# Binder mutations against cyclochlorotine biosynthesis protein O

The target is cyclochlorotine biosynthesis protein O.

Target sequence: MPVYGEDEYEFTRFVGHPDTPSPFRGPPSPAVDEMWNSLWADNMLISEREYALSQPRDRQAGVYGVSSTSQGFFATFESTHQLHCLYNLFRASYVDYYKPERKFLLHNPEKYHARLDHCTEILRQKLMCDADASIVTYAWGNDTESYEADFSVLHQCRNYETLLDWSRKHSATGAVFTRD

Starting binder sequence: MSESSGFGPMPMIALKNKKTGEYTVVADLMSANSDGPEDYVYEKMAEYLEENPDLDLDDYEVEVMDPDDPEMEKELKEAAREVLERFRRRRRR

Predicted structure:
Amino acid sequence: MPVYGEDEYEFTRFVGHPDTPSPFRGPPSPAVDEMWNSLWADNMLISEREYALSQPRDRQAGVYGVSSTSQGFFATFESTHQLHCLYNLFRASYVDYYKPERKFLLHNPEKYHARLDHCTEILRQKLMCDADASIVTYAWGNDTESYEADFSVLHQCRNYETLLDWSRKHSATGAVFTRD
Amino acid sequence: MSESSGFGPMPMIALKNKKTGEYTVVADLMSANSDGPEDYVYEKMAEYLEENPDLDLDDYEVEVMDPDDPEMEKELKEAAREVLERFRRRRRR
């Protein structure tokens, strides 16, 4: 599944109108946080083959773990990490609401900003890598004297729930490892 | 050669076996950032220890892997240690 989770694309219409409510949109609340937290699972264990196909910088340095249900190398899907980065940016935009972030910012502003800078950079690279060629179109508004962007066109998307389910089946929780 | 391959995994809580040097992952903090990561750590530690009643808790100590902030590391360790000590006392009865 990892690396070559490939041909399960589907057409999805985005819900992109600026005024459309979403369970992920602010203002923040425990319910909004729960929705964001539902987008990821714990780290997973992947096979030696999957590890090799990922072409890590140092193949000999992989962290290998054994649990009661699985064994393999510690890993996270890029999309999972990218969504978590996006959530960090969401939380930073509401720093007055999120006490842990506010505390972090006050105690160590350089590291706080460096963390967000890395999130921004990772997302920038991924967005340019995907280079989504889907088109934003424009339509006349209800009053016929204005027009607005249509952010709700069809996109070809991978099924994210498939990745999330795979992660849950291969959880690294309880895995035992040694350093070196 | 100081090198970083970028951000590693999110910080996590592990139990280190003092006799073997092995680490066991108890909690991944990826989803911990509601109002109190300490409360999340409390919950995950308790859940893990309840699910693993046969561990000899005197052999283990808490570790925080890849902490973002020394003050946060201290608070997370204290939360996890508090649960570990509570279960140690329970199991010795």

All structures and changes in binding described here are computed predictions, not measurements.

## The binder's second strand and nearby loops

Binder Thr24 rests against target Gly174 and Val176. If T24Y were made, would predicted binding suffer? Yes, it would. The mutant has no reliably modelled placement, perhaps because a large ring fits poorly so near the target's backbone. The starting design remains the current lead, and only improvements are carried forward.

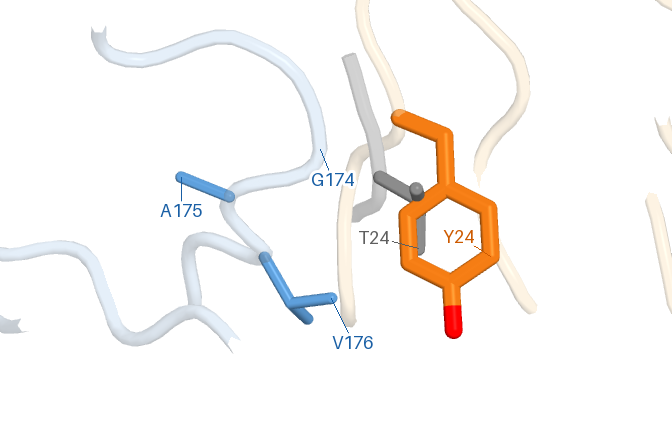
T24Y near target Gly174, Ala175 and Val176, with the old side chain gray, the new one orange and target residues blue. The close-ups each come from a single predicted structure, whose polar contacts are dashed; a bond that most other predictions lack is treated as absent in the text.

Binder Asn33 lies against target Arg91 and hydrogen-bonds to it through its backbone. Does N33P leave the target bound more firmly than the current lead does? No, about as firmly in the prediction. Proline only grazes target Asn37, but new contacts elsewhere, including binder Ser34 with target Tyr98, may offset the loss.

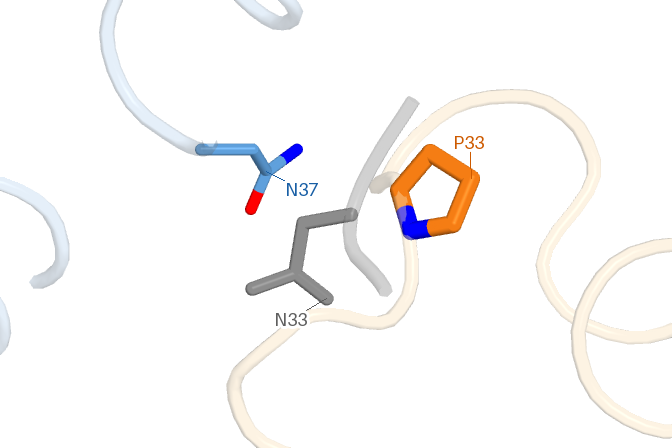
N33P near target Asn37, with the old binder overlaid.

Binder Glu3 forms a salt bridge with target Arg57, while binder Tyr23 pairs its backbone with target Phe177 and leans on Phe177 and Arg179. Does the E3K, Y23F mutant bind more tightly? No, predicted binding is weaker. Its position on the target is uncertain, and either the reversed charge or the missing hydroxyl could be responsible.

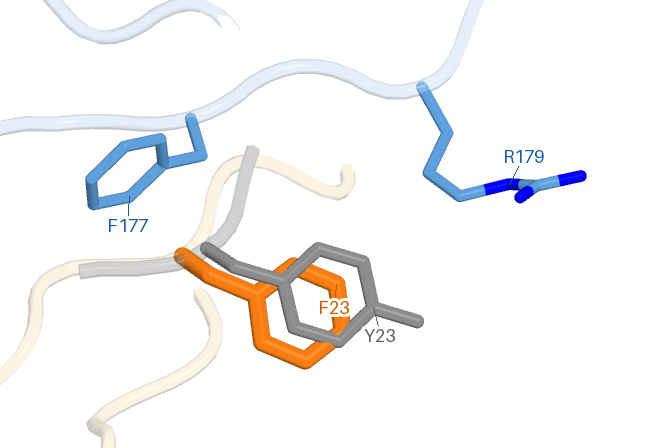
Y23F beside target Phe177 and Arg179.

Binder Val25 touches target Phe74 and Phe177 and makes backbone hydrogen bonds with Gly174 and Ala175. Does V25I compromise binding? Yes, according to the prediction. No dependable bound arrangement emerges, so the contacts offer no explanation, though the longer branched shape may fit awkwardly.

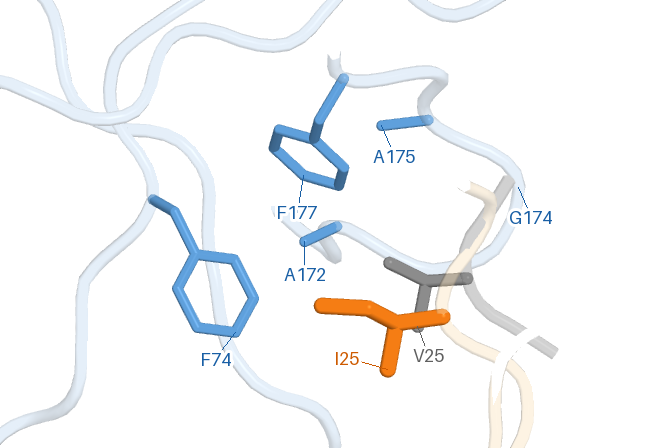
V25I among target Phe74, Gly174, Ala175 and Phe177.

Binder Glu22 sits against target Val176. Would E22R hurt binding? No, it is expected to hold steady. Arginine keeps that contact, suggesting that the side chain's hydrocarbon stem matters more here than its charge.

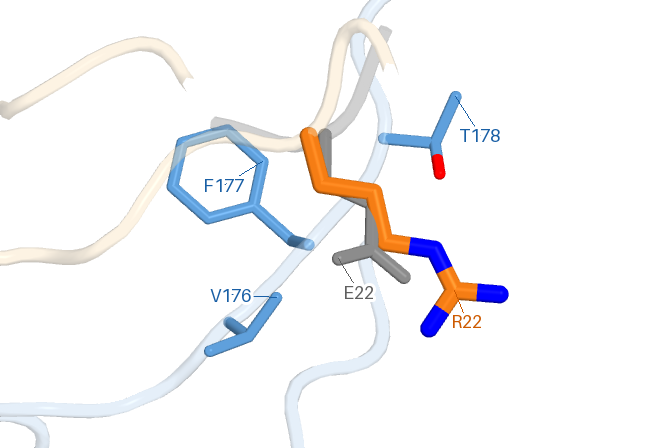
E22R beside target Val176, Phe177 and Thr178.

Binder Val25 still lies against target Phe74 and Phe177. Is the target held more firmly with V25F? Yes, more firmly in the model, and this mutant becomes the current lead. Phenylalanine keeps the backbone bonds and the Phe74 contact, gives up Phe177, and reaches target Asn43, Ala172 and Thr173. A flat ring probably fills this space in a way that valine and isoleucine cannot.

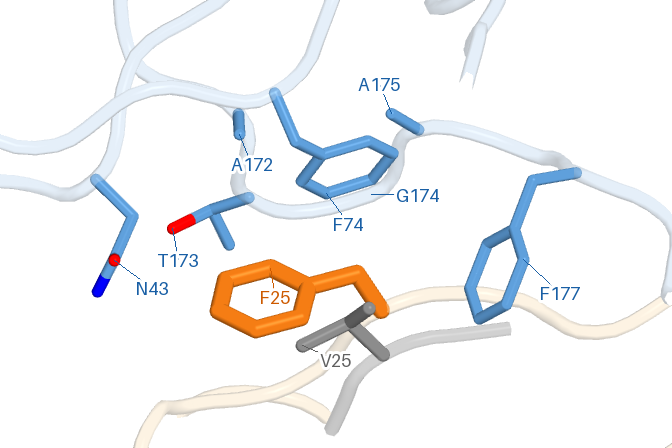
V25F among target Asn43, Phe74, Ala172, Thr173 and Phe177.

The ring of binder Tyr23 lies against target Phe177 and Arg179. Does the Y23L mutant bind more tightly than the current lead? No, computed binding is weaker. Leucine keeps the backbone bond to Phe177 but loses both side-chain contacts, so backbone pairing alone seems insufficient.

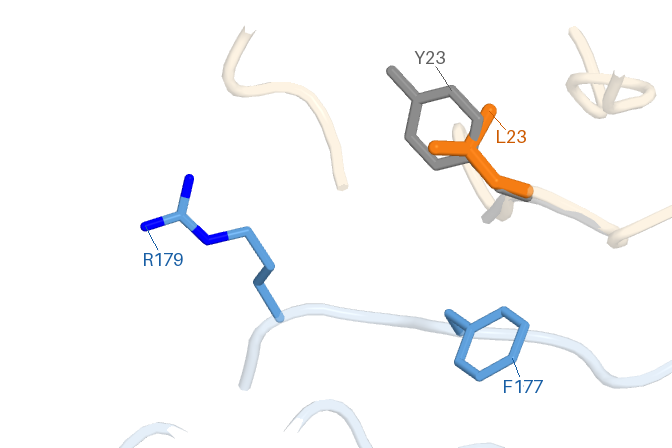
Y23L beside target Phe177 and Arg179.

## Outlying loops and strand side chains

Binder Asp66 just brushes target Arg115, and the backbone of binder Pro67 hydrogen-bonds to target Lys111. Do D66N and P67A together compromise binding? Yes, they are predicted to. Neither new residue keeps a stable target contact. Losing a negative charge near basic residues could matter, as could loosening the loop.

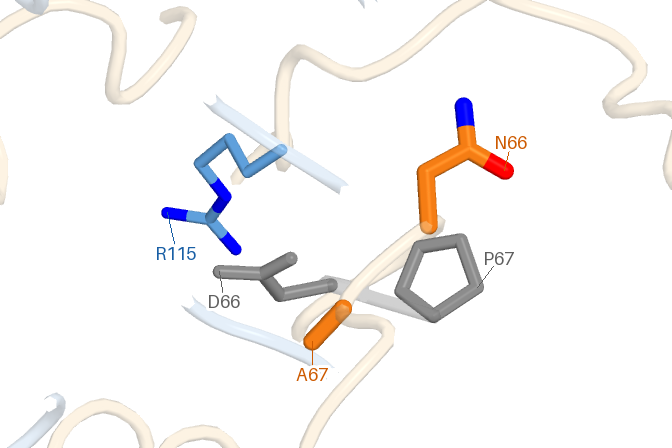
D66N and P67A near target Arg115.

Binder Ser34 skims target Asn37, Tyr87, Arg91 and Tyr98. If S34P were made, would binding suffer? No, the prediction is about level. Proline settles against target Asp33, Tyr87, Arg91 and Tyr98, but these closer contacts bring no clear gain.

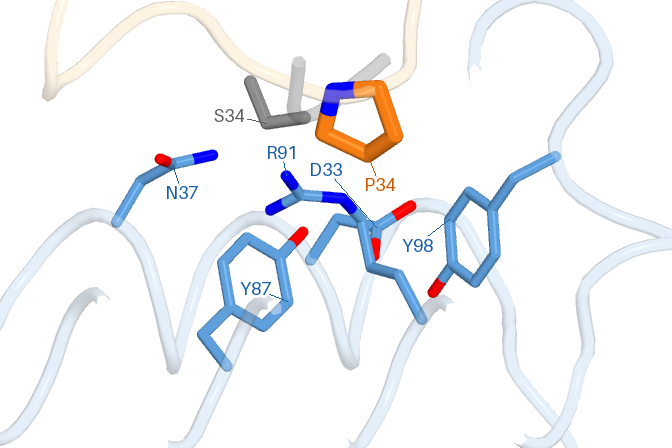
S34P among target Asp33, Asn37, Tyr87, Arg91 and Tyr98.

Binder Tyr23 contacts target Phe177 and Arg179, while binder Val26 hardly reaches target Thr173. Do Y23N and V26A together give a firmer hold? No, the predicted hold is far weaker, with no trustworthy placement. Losing the ring is a plausible cause, given Y23L, but a smaller Val26 replacement may also unsettle the strand.

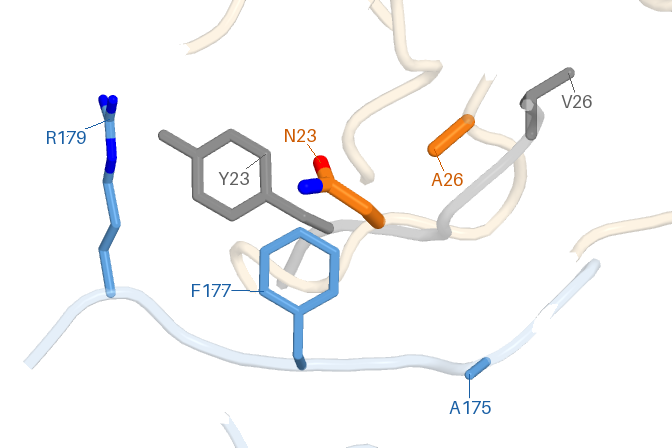
Y23N and V26A, overlaid on the earlier pose, near target Ala175, Phe177 and Arg179.

In the current lead, binder Glu3 has no lasting target contact. Does the E3N mutant bind more tightly? No, predicted binding is essentially unchanged. Asparagine makes no stable contact either, so this lead appears not to need the charge.

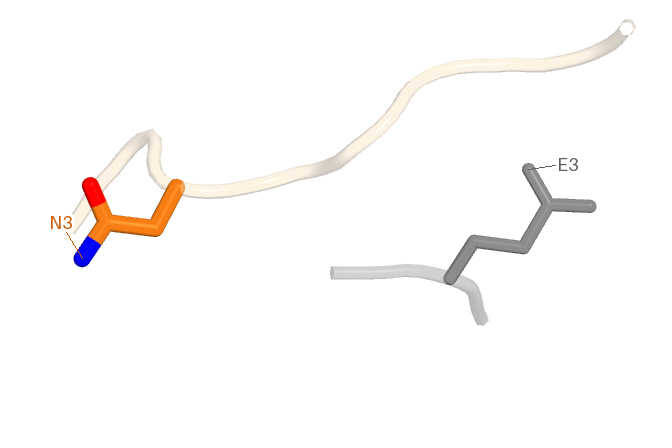
E3N with the old binder overlaid and no target residue close enough to draw.

Binder Thr24 now touches only target Gly174. Does T24I compromise binding? No, it matches the current lead in the model. Isoleucine keeps the contact. Alongside T24Y, this suggests that a compact, branched side chain fits and that the hydroxyl is dispensable.

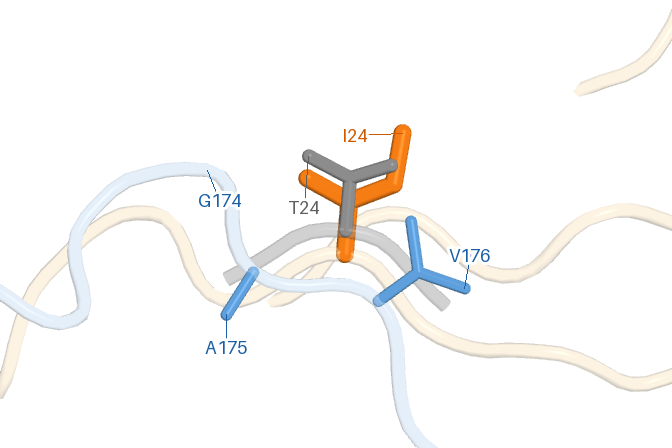
T24I beside target Gly174, Ala175 and Val176.

## Around target Asn43, Phe74 and Gly174

Binder Met10, in a loop, touches target Asn43, and binder Tyr48, in the first helix, meets target Thr173 and Gly174. Would making M10F and Y48F hurt binding? No, predicted binding improves, and both mutations join the current lead. Binder Phe10 keeps Asn43 and adds target Phe74, while binder Phe48 keeps the tyrosine's contacts. Extra aromatic packing may help, but neither mutation is tested alone.

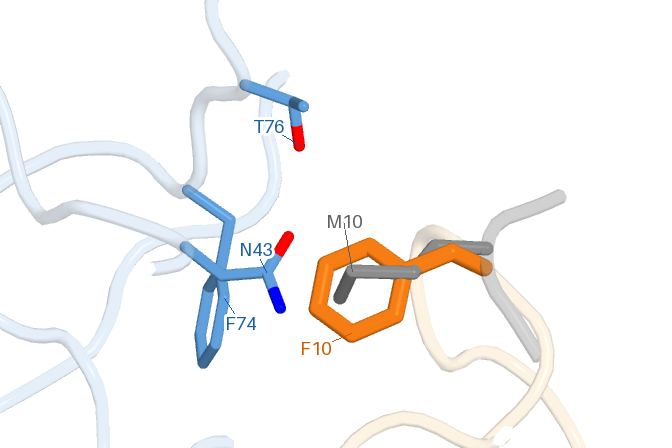
M10F beside target Asn43, Phe74 and Thr76.

Binder Asp28 hydrogen-bonds to target Asn43, and binder Phe48 covers target Thr173 and Gly174. Do D28Q and F48N leave the target bound more firmly? No, far less firmly in the prediction. Glutamine scarcely reaches Asn43, and asparagine bonds to the Gly174 backbone. The binder shifts, and its Tyr23, Thr24 and Phe25 each lose a contact. The new bond apparently cannot repay these losses, which either mutation could cause.

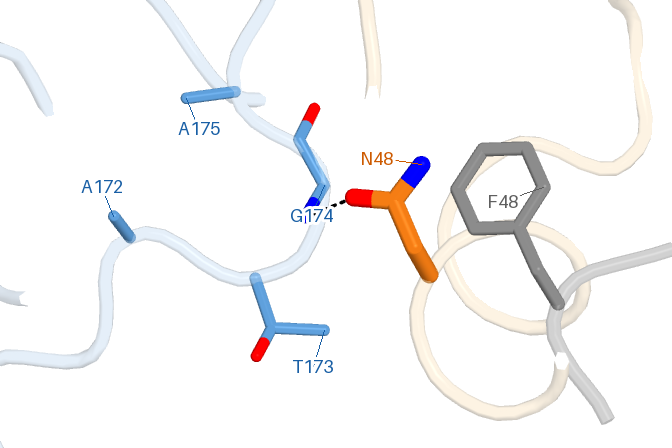
F48N near target Ala172, Thr173, Gly174 and Ala175.

Binder Pro9 rests on target Phe74. Does the P9G mutant bind more tightly? No, modelled binding is weaker. Glycine holds no consistent contact, and it probably costs the loop both nonpolar surface and stiffness.

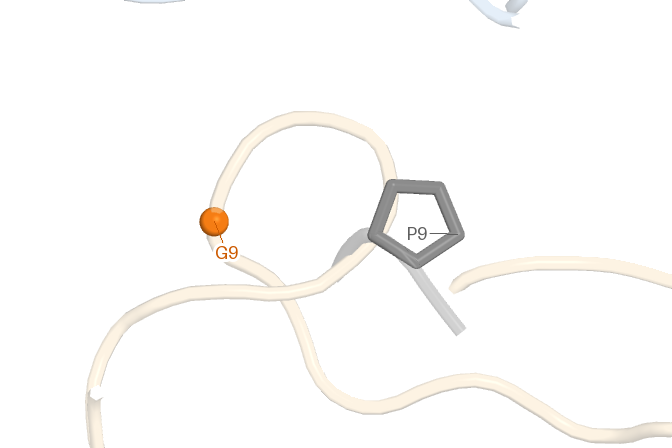
P9G with the old binder overlaid and no target residue close enough to draw.

Binder Asp28 retains its hydrogen bond to target Asn43. Does D28N alone compromise binding? No, it is a predicted improvement and becomes the current lead. Asparagine bonds to the Asn43 backbone, lies against target Asp42, and bonds to Asp42 through its own backbone. Binder Pro9 also gains target His81, and binder Phe10 gains Thr80 and His84. A neutral amide of aspartate's length likely sits more comfortably beside acidic Asp42.

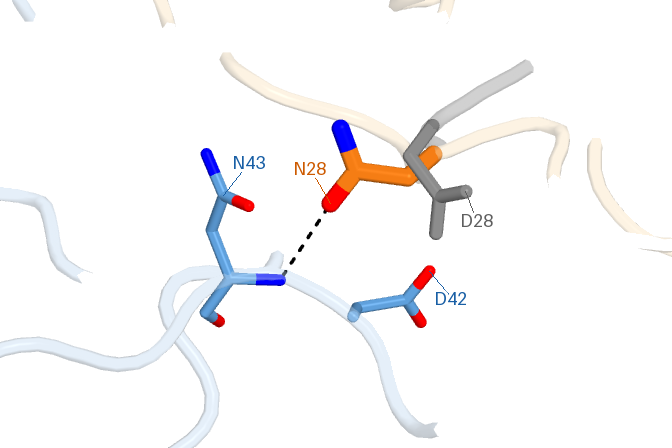
D28N beside target Asp42 and Asn43.

## The loop after the second strand

Binder Met30 nestles against target Trp40, Ala41 and His84, with a backbone bond to His84. Binder Ser34 now touches target Tyr97 and pairs backbones with Lys99. If M30A and S34P were made, would binding suffer? Yes, severely in the prediction. Alanine loses Ala41 and the His84 bond, proline has no stable contact, and binder Asp35 loses its salt bridge to Lys99. S34P is tolerated in an earlier lead, but proline lacks a backbone NH, which may matter in this arrangement, so either mutation could be at fault.

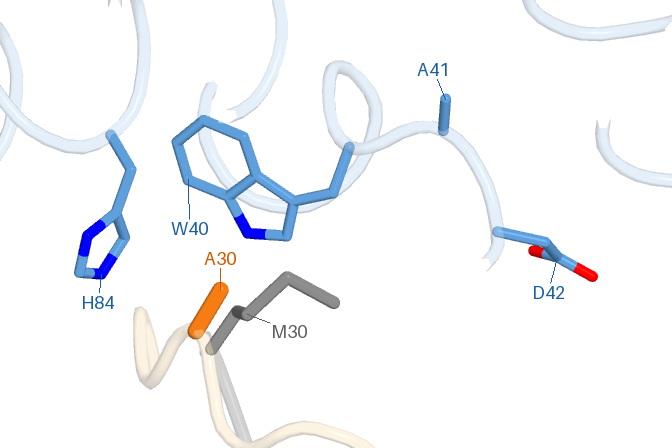
M30A among target Trp40, Ala41, Asp42 and His84.

Binder Ser31 sits against target Asn37. Does S31K give a firmer hold than the current lead? No, a looser one is predicted. Lysine lies against target Trp40 instead, and the binder shifts, losing its Phe7, Pro9 and Phe10 contacts with target Val63, His81 and Thr80, respectively. The long, charged side chain may be hard to accommodate here.

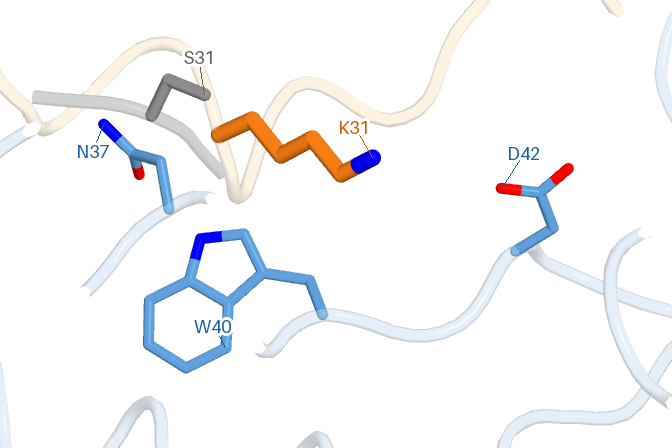
S31K near target Asn37, Trp40 and Asp42.

## What this target wants

The best design carries M10F, V25F, D28N and Y48F, and its predicted binding is far better than that of the starting design.

Final binder sequence: MSESSGFGPFPMIALKNKKTGEYTFVANLMSANSDGPEDYVYEKMAEFLEENPDLDLDDYEVEVMDPDDPEMEKELKEAAREVLERFRRRRRR

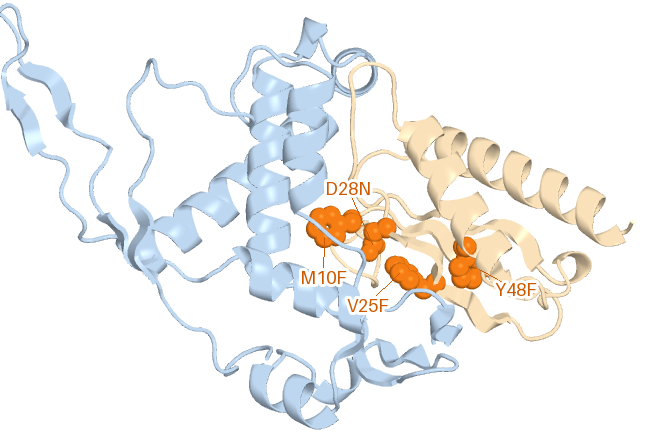
The final complex, with the target pale blue, the binder pale orange and the side chains that differ from the start as orange spheres.

The predictions favor a binder strand that pairs its backbone with target Gly174, Ala175 and Phe177. Along it, they favor tyrosine at binder position 23 against target Phe177 and Arg179, a compact branched residue at 24, phenylalanine at 25 near target Phe74, and asparagine at 28 beside target Asp42 and Asn43.

Around the strand, they favor Pro9 and the Phe10 and Phe48 pair, with Phe10 against the target helix bearing Thr80, His81 and His84. Binder Met30, Ser31 and Ser34 are best kept, as are Asp66 and Pro67, though only Ser31 among these shows a cost when changed alone. Binder positions 3, 22 and 33 tolerate some change in the leads where they are tried.

The predictions argue against leucine at binder position 23, tyrosine at 24, isoleucine at 25, glycine at 9 and lysine at 31, and against combining glutamine at 28 with asparagine at 48.